Designing a minibinder against an HPr family phosphocarrier protein

Let's begin with a phenylalanine. It sits on a helix of our target, an HPr family phosphocarrier protein from Lachnospiraceae, and offers its oily ring to a helical minibinder of 94 residues. Nothing you will see has been made or assayed: the structures and the effects on binding are all computed.

Here is the target: MKTKTIVFQEANDLYEFNRQAERCKTDVRVKTQSGTFDFDAKTLLGLFFALNLPSIDVYYEESETEFDEYLSSLEENPDTENA

And here is the starting binder: SEREEAAEKAAILLLLYYIKNQRRARRAGFPLSLREARRELRRELEELAERGNERDRRDIETVIEALEEIPEEELEFYEENPDEIAEALRRMIQ

Here is the predicted structure of the unmutated complex.
């Protein structure tokens, strides 16, 4: 089980993230640090909540290598909002 | 319960949406009321449901129903007590 912290920059990121999460064969969870919010990343409602939060933690299986690569690309380009 | 979860989700989402959008609305000279925020949030949720599968649509419809059931007195309370919004969100998210 891996965890990465991300911040959605804009609404279009939500649909791309959902598309990538749906490709996973295992569950992908989106949580706050407190754990009060714990949503399935394969649901649009959960991701809409995440869009309105300052940051979220993504939980996924290590076997989801394509998803891991996708999340890593988000970390490498945190300033896309200024590009 | 599922009903309690939906009511909590609706309330939290409304308050988050309100806070996020209030700064922009005030800069435009048209402060957003919670009633207006609820209407706009419902519209966005309906659009989101159109893009979702059957599970998404069901989940979103449940939240829309809960959103519409929030008492007007509760909306007025938060509008009159903005510090309570921040406190409520802090408790619910953190």

That phenylalanine is the target's F48, and the binder's L13, L41, E44, L45 and L48 gather around it. Beside it lie the target's L44, L45 and F49, with Y15 on a neighbouring helix and F37 and L53 in loops. A script chooses the edits, always in the binder, and each candidate is compared with the incumbent, the best design so far.

Our first candidate changes L to V at position 16 and L to R at position 48, and predicted binding is weaker. In the incumbent, L16 on helix 1 rests against the target's N52 and L53, while L48 on helix 2 nestles among its Y15, L44 and F48. The candidate has no reliable placement, so we cannot read its new contacts. Valine has less reach, and arginine brings a charge into oily surroundings; either could be responsible.

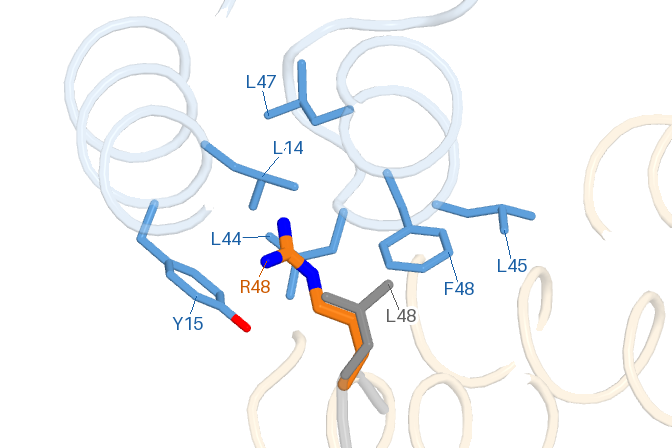
L to R at position 48, with the variant laid onto the earlier pose near target Y15, L44 and F48, shows the old side chain in gray, the new in orange and the target in blue. These views use one predicted model apiece and draw its polar contacts as dashes; some don't hold up in repeat predictions, and the text doesn't count them.

Now take L to R at position 48 with I to V at position 93. Predicted affinity is lower. I93, on helix 4, originally touches the target's T32, F37 and L53, and its backbone hydrogen-bonds to S34. Again the pose is uncertain. The arginine shared by these two candidates is the natural suspect, though it is never tried alone.

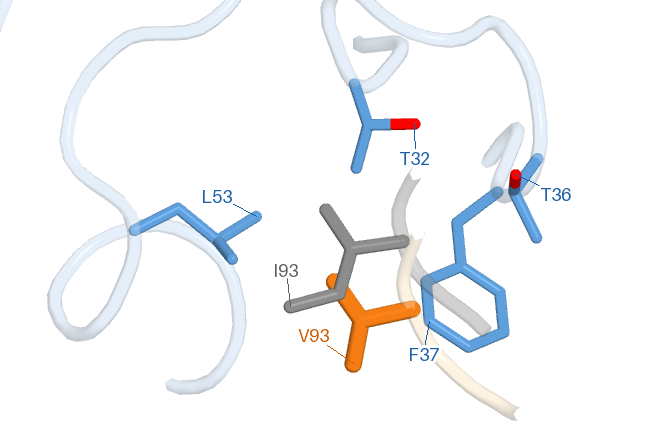
I to V at position 93 is shown with target T32, T36, F37 and L53.

With L to S at position 48 and R to L at position 51, predicted binding is also weaker. Both original residues lean on the target's Y15, and no dependable pose shows what their replacements do. Serine is small and polar, so it probably leaves bare the hydrophobic surface that leucine covers. Losing the long arginine may matter too.

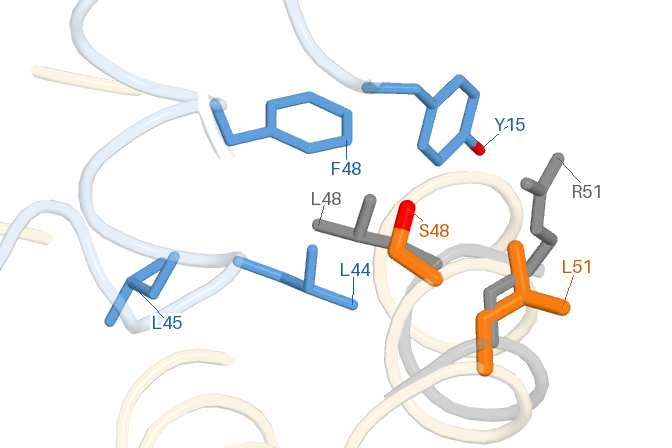
L to S at position 48 and R to L at position 51 appear beside target Y15, L44 and F48.

Next come Y to F at position 17, E to R at position 50 and I to A at position 93, and predicted affinity is higher. Position 17, on helix 1, goes from grazing the target's N52 to grazing both N52 and F48. Position 50, on helix 2, makes no lasting contact either way. The alanine at 93 keeps F37 and picks up T36, giving up isoleucine's other contacts. Perhaps a small side chain lets the helix end settle differently, but we cannot divide the credit. This candidate becomes the incumbent.

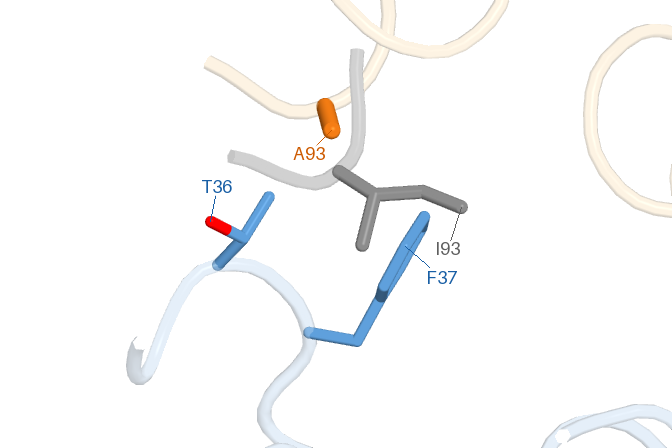
I to A at position 93 is drawn with target T36 and F37, the old binder laid onto the new pose.

We then change E to A at position 8 and L to Y at position 34. Predicted binding is stronger, and both edits are carried forward. Neither position, on helices 1 and 2 respectively, engages the target before or after. Elsewhere, the binder's Q94 gains a hydrogen bond between its backbone and that of the target's S34, while I12 loses touch with F49, and A93 with T36. Any benefit seems indirect, possibly through the binder's own fold.

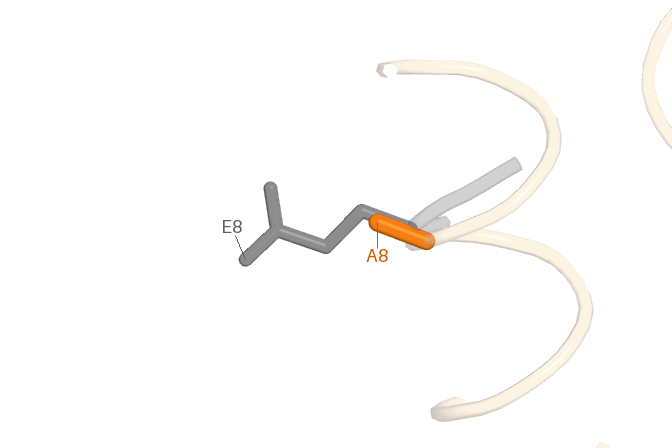
E to A at position 8 is shown with no target residue near enough to draw.

What about E to Y at position 47, L to Y at position 48 and L to A at position 89? Predicted affinity is much lower. Position 47, on helix 2, still just brushes the target's Y15, and position 89, on helix 4, loses a faint contact with F37. Tyrosine at 48 keeps Y15 and F48 but loses L44, suggesting that a flat ring fits here less well than leucine. A salt bridge from the binder's R55 to the target's D40 appears, without rescuing the candidate.

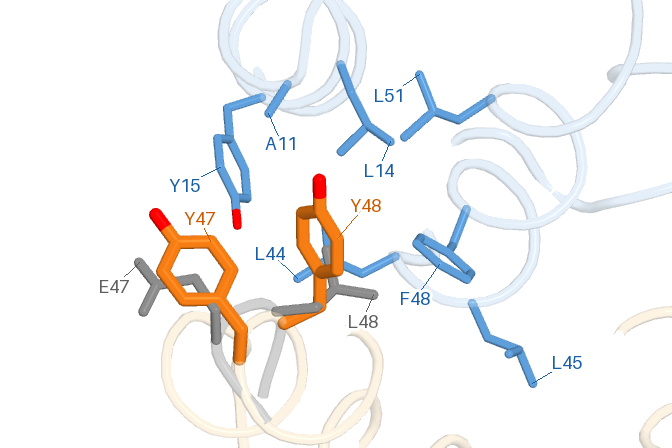
L to Y at position 48 and E to Y at position 47 are shown with target Y15, L44 and F48.

The following candidate carries L to A at position 16, I to V at position 60 and M to F at position 92, and its predicted binding is far weaker. Position 16 trades the target's L53 for the polar N52, which the binder's L13 now also touches. Valine at 60, on helix 3, still meets the target's L45. Position 92, on helix 4, loses its backbone hydrogen bond to T36 and only skims T36 and F37. Lost hydrophobic reach and that missing bond are both plausible causes.

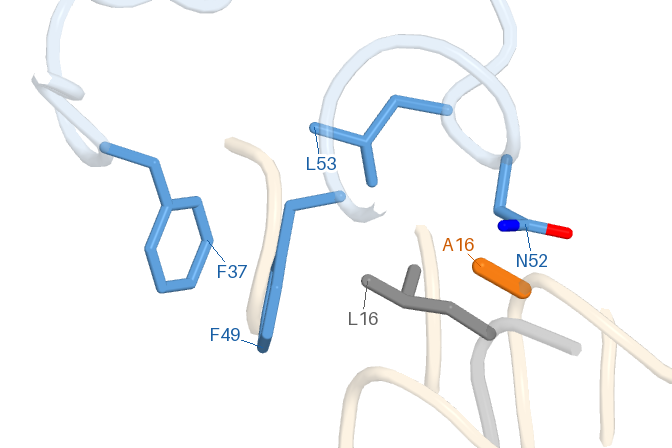
L to A at position 16 appears with target F37, F49, N52 and L53.

Combine K to S at position 9, L to M at position 13 and V to A at position 63, and predicted affinity is again much lower. K9, on helix 1, lies along the target's F49, which serine can hardly reach. Methionine at 13 keeps F48 and F49 and adds L45, and alanine at 63, on helix 3, retains L45. Q94 also loses the bond between its backbone and that of S34. The shortened side chains may cover the site less snugly, even where a contact survives.

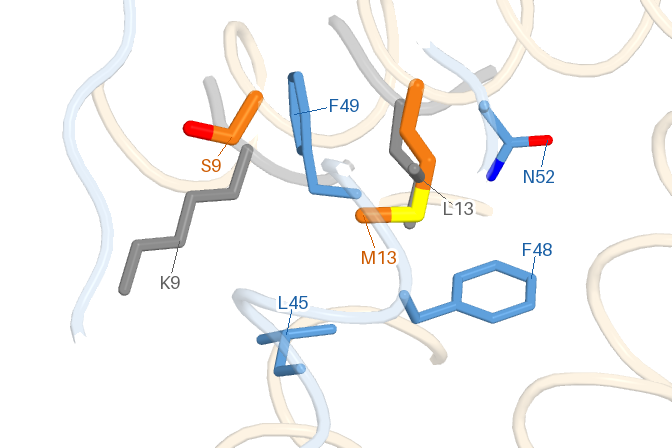
L to M at position 13 and K to S at position 9 are drawn with target L45, F48 and F49.

For L to M at position 13, D to R at position 56 and M to A at position 92, predicted binding is far weaker, with no trustworthy pose. The incumbent's L13 meets F48 and F49, and its M92 backbone bonds to T36. Its D56, on helix 3, rests on the target's L44 and hydrogen-bonds to that residue's backbone, despite the like charge of E22 nearby. Arginine would remove that repulsion, but its side chain cannot accept a hydrogen bond, which may be the greater cost.

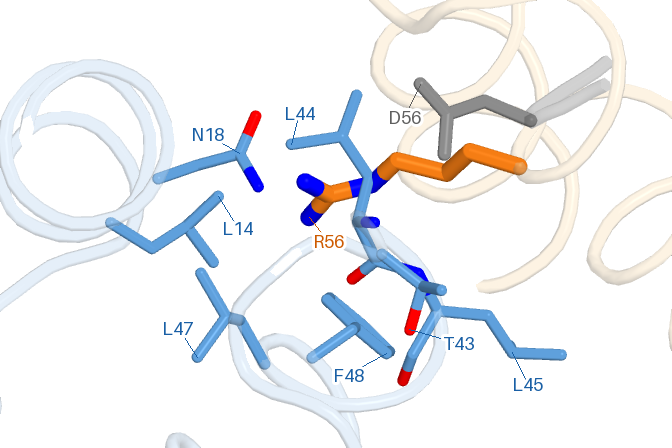
D to R at position 56 is shown near target T43, L44 and L45, with the variant laid onto the earlier pose.

Now we put in L to F at position 41 and L to F at position 45. Predicted affinity is lower by a wide margin. Both leucines, on helix 2, press against the target's F48, and the candidate cannot be placed with confidence. Phenylalanine is hydrophobic too, so the likely trouble is shape: a pair of rigid rings may crowd the space around F48.

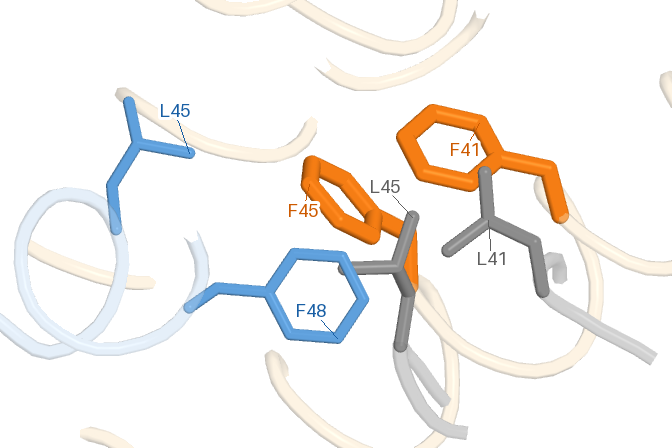
L to F at positions 41 and 45 appears with target L45 and F48.

R to K at position 24 and E to S at position 47 give stronger predicted binding, and we have a new incumbent. Position 24, on helix 1, stays clear of the target, and serine at 47 grazes Y15 as glutamate did. The contacts do not explain the gain.

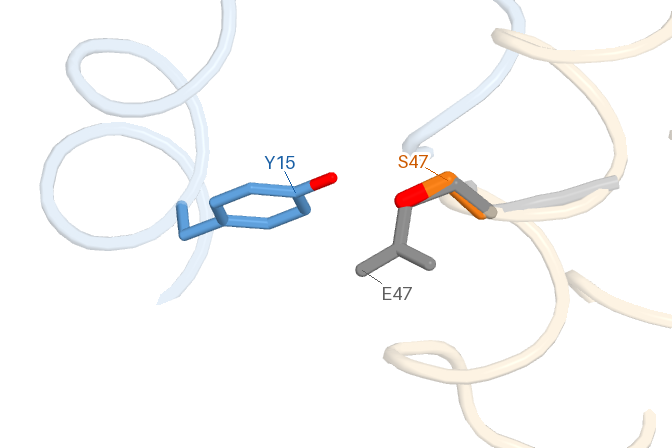
E to S at position 47 is shown beside target Y15.

Then we have S to D at position 33, S to E at position 47 and P to R at position 82. Predicted affinity is higher, so this candidate takes over, with glutamate restored at 47 and still only brushing Y15. Position 33, in a loop, and position 82, on helix 4, remain away from the target, yet the binder's tail shifts. M92 now lies against the target's T36 and F37, and A93 moves from F37 to P54; their backbone hydrogen bonds to T36 and T32, respectively, disappear. Replacing proline might reshape helix 4, though no candidate tests that alone.

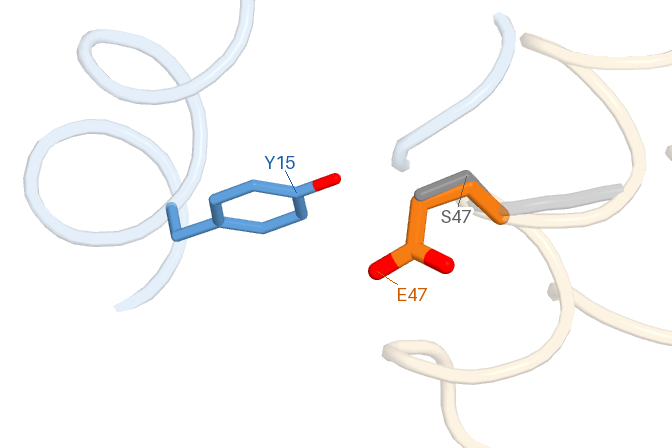
S to E at position 47 is drawn next to target Y15.

Try E to M at position 47, R to N at position 55 and Q to Y at position 94, and predicted binding is weaker. Position 47 stays marginal. Position 55, on helix 3, loses its light contact with the target's D40 and T43. Tyrosine at the binder's tip keeps the bond between the two backbones at S34 and reaches P54, but loses glutamine's other hydrogen bond to S34, while M92 regains its bond to T36. Removing a positive charge near D40 may contribute.

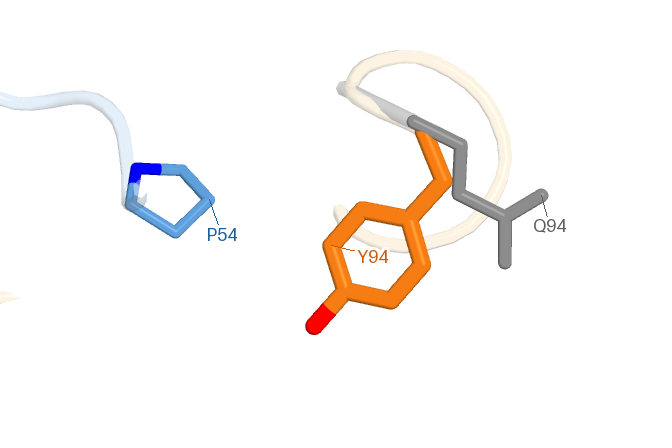
Q to Y at position 94 appears with target P54.

Predicted affinity for A to N at position 93 with Q to L at position 94 is lower. Asparagine loses alanine's contact with the target's P54, and leucine merely grazes Q33 where glutamine was bonded to S34. M92 comes away from T36 and F37 as well, so the whole tail appears to loosen.

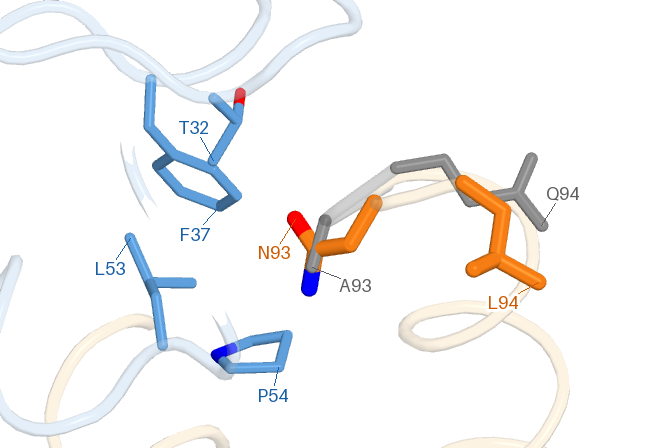
Q to L at position 94 and A to N at position 93 are shown with target T32, F37, L53 and P54.

With D to E at position 56 and Q to F at position 94, predicted binding is much weaker. Glutamate keeps the charge and still touches the target's L44, but the hydrogen bond to its backbone is gone, suggesting that length matters here. Phenylalanine at 94 exchanges hydrogen bonding with S34 for contact with P54, although M92's backbone now bonds to S34. Either loss could count.

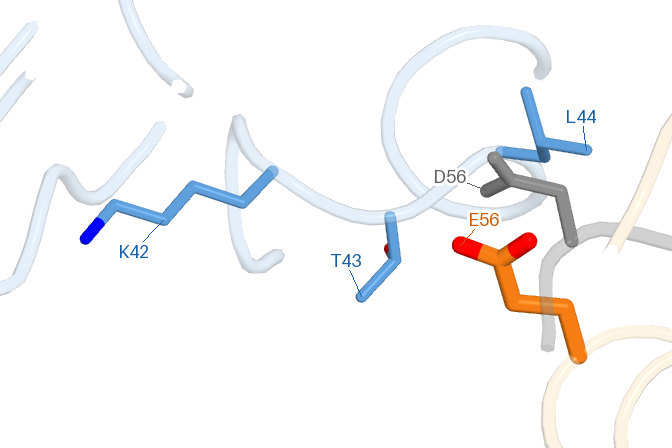
D to E at position 56 is drawn with target K42, T43 and L44.

R to K at position 55 and A to G at position 93 yield lower predicted affinity. Lysine still skims the target's T43 but no longer D40. Glycine gives up P54 for glancing contacts with T32, Q33 and S34, and M92 gains a backbone bond to S34. Without alanine's methyl group, the helix end may be too flexible.

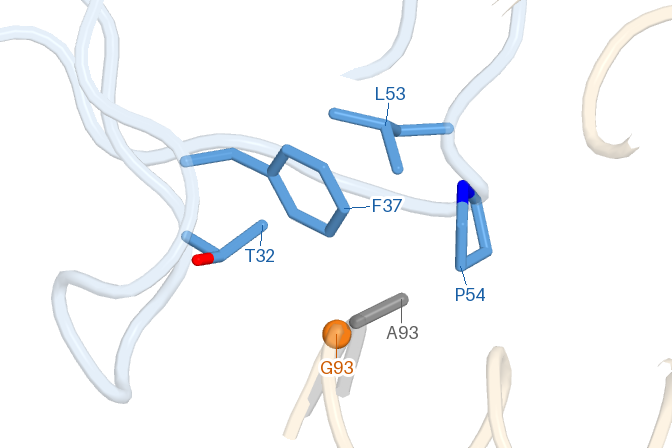
A to G at position 93 appears with target T32, F37, L53 and P54.

So the best design is the incumbent that gained D33 and R82. It also carries A8, F17, K24, Y34, R50 and A93. Its predicted binding is far stronger than the starting design's, and its interface is modelled with confidence.

Here is its sequence: SEREEAAAKAAILLLLFYIKNQRKARRAGFPLDYREARRELRRELEELARRGNERDRRDIETVIEALEEIPEEELEFYEENRDEIAEALRRMAQ

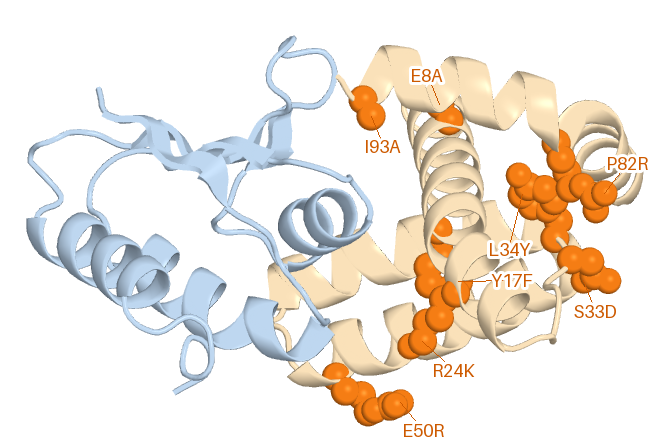
The final complex shows the target in pale blue, the binder in pale orange and the side chains that differ from the start as orange spheres.

What does this target want? Remembering that the edits always came in groups, the predictions favor binder leucines at 13, 41, 45 and 48 around the target's F48, with L48 also meeting Y15 and L44. They favor keeping the binder's other nonpolar cover: K9's long chain on F49, I12 and L16 on F37, and I60 and V63 on L45. Position 56 seems to need a short hydrogen-bond acceptor, aspartate, for the backbone of the target's L44. At the tail, they favor M92 against T36 and F37, a small alanine at 93 against P54, and Q94 bonded to S34. They argue against charged, small polar or aromatic residues at 48, paired rings at 41 and 45, shortened side chains over the hydrophobic patch, and greasy replacements at 94.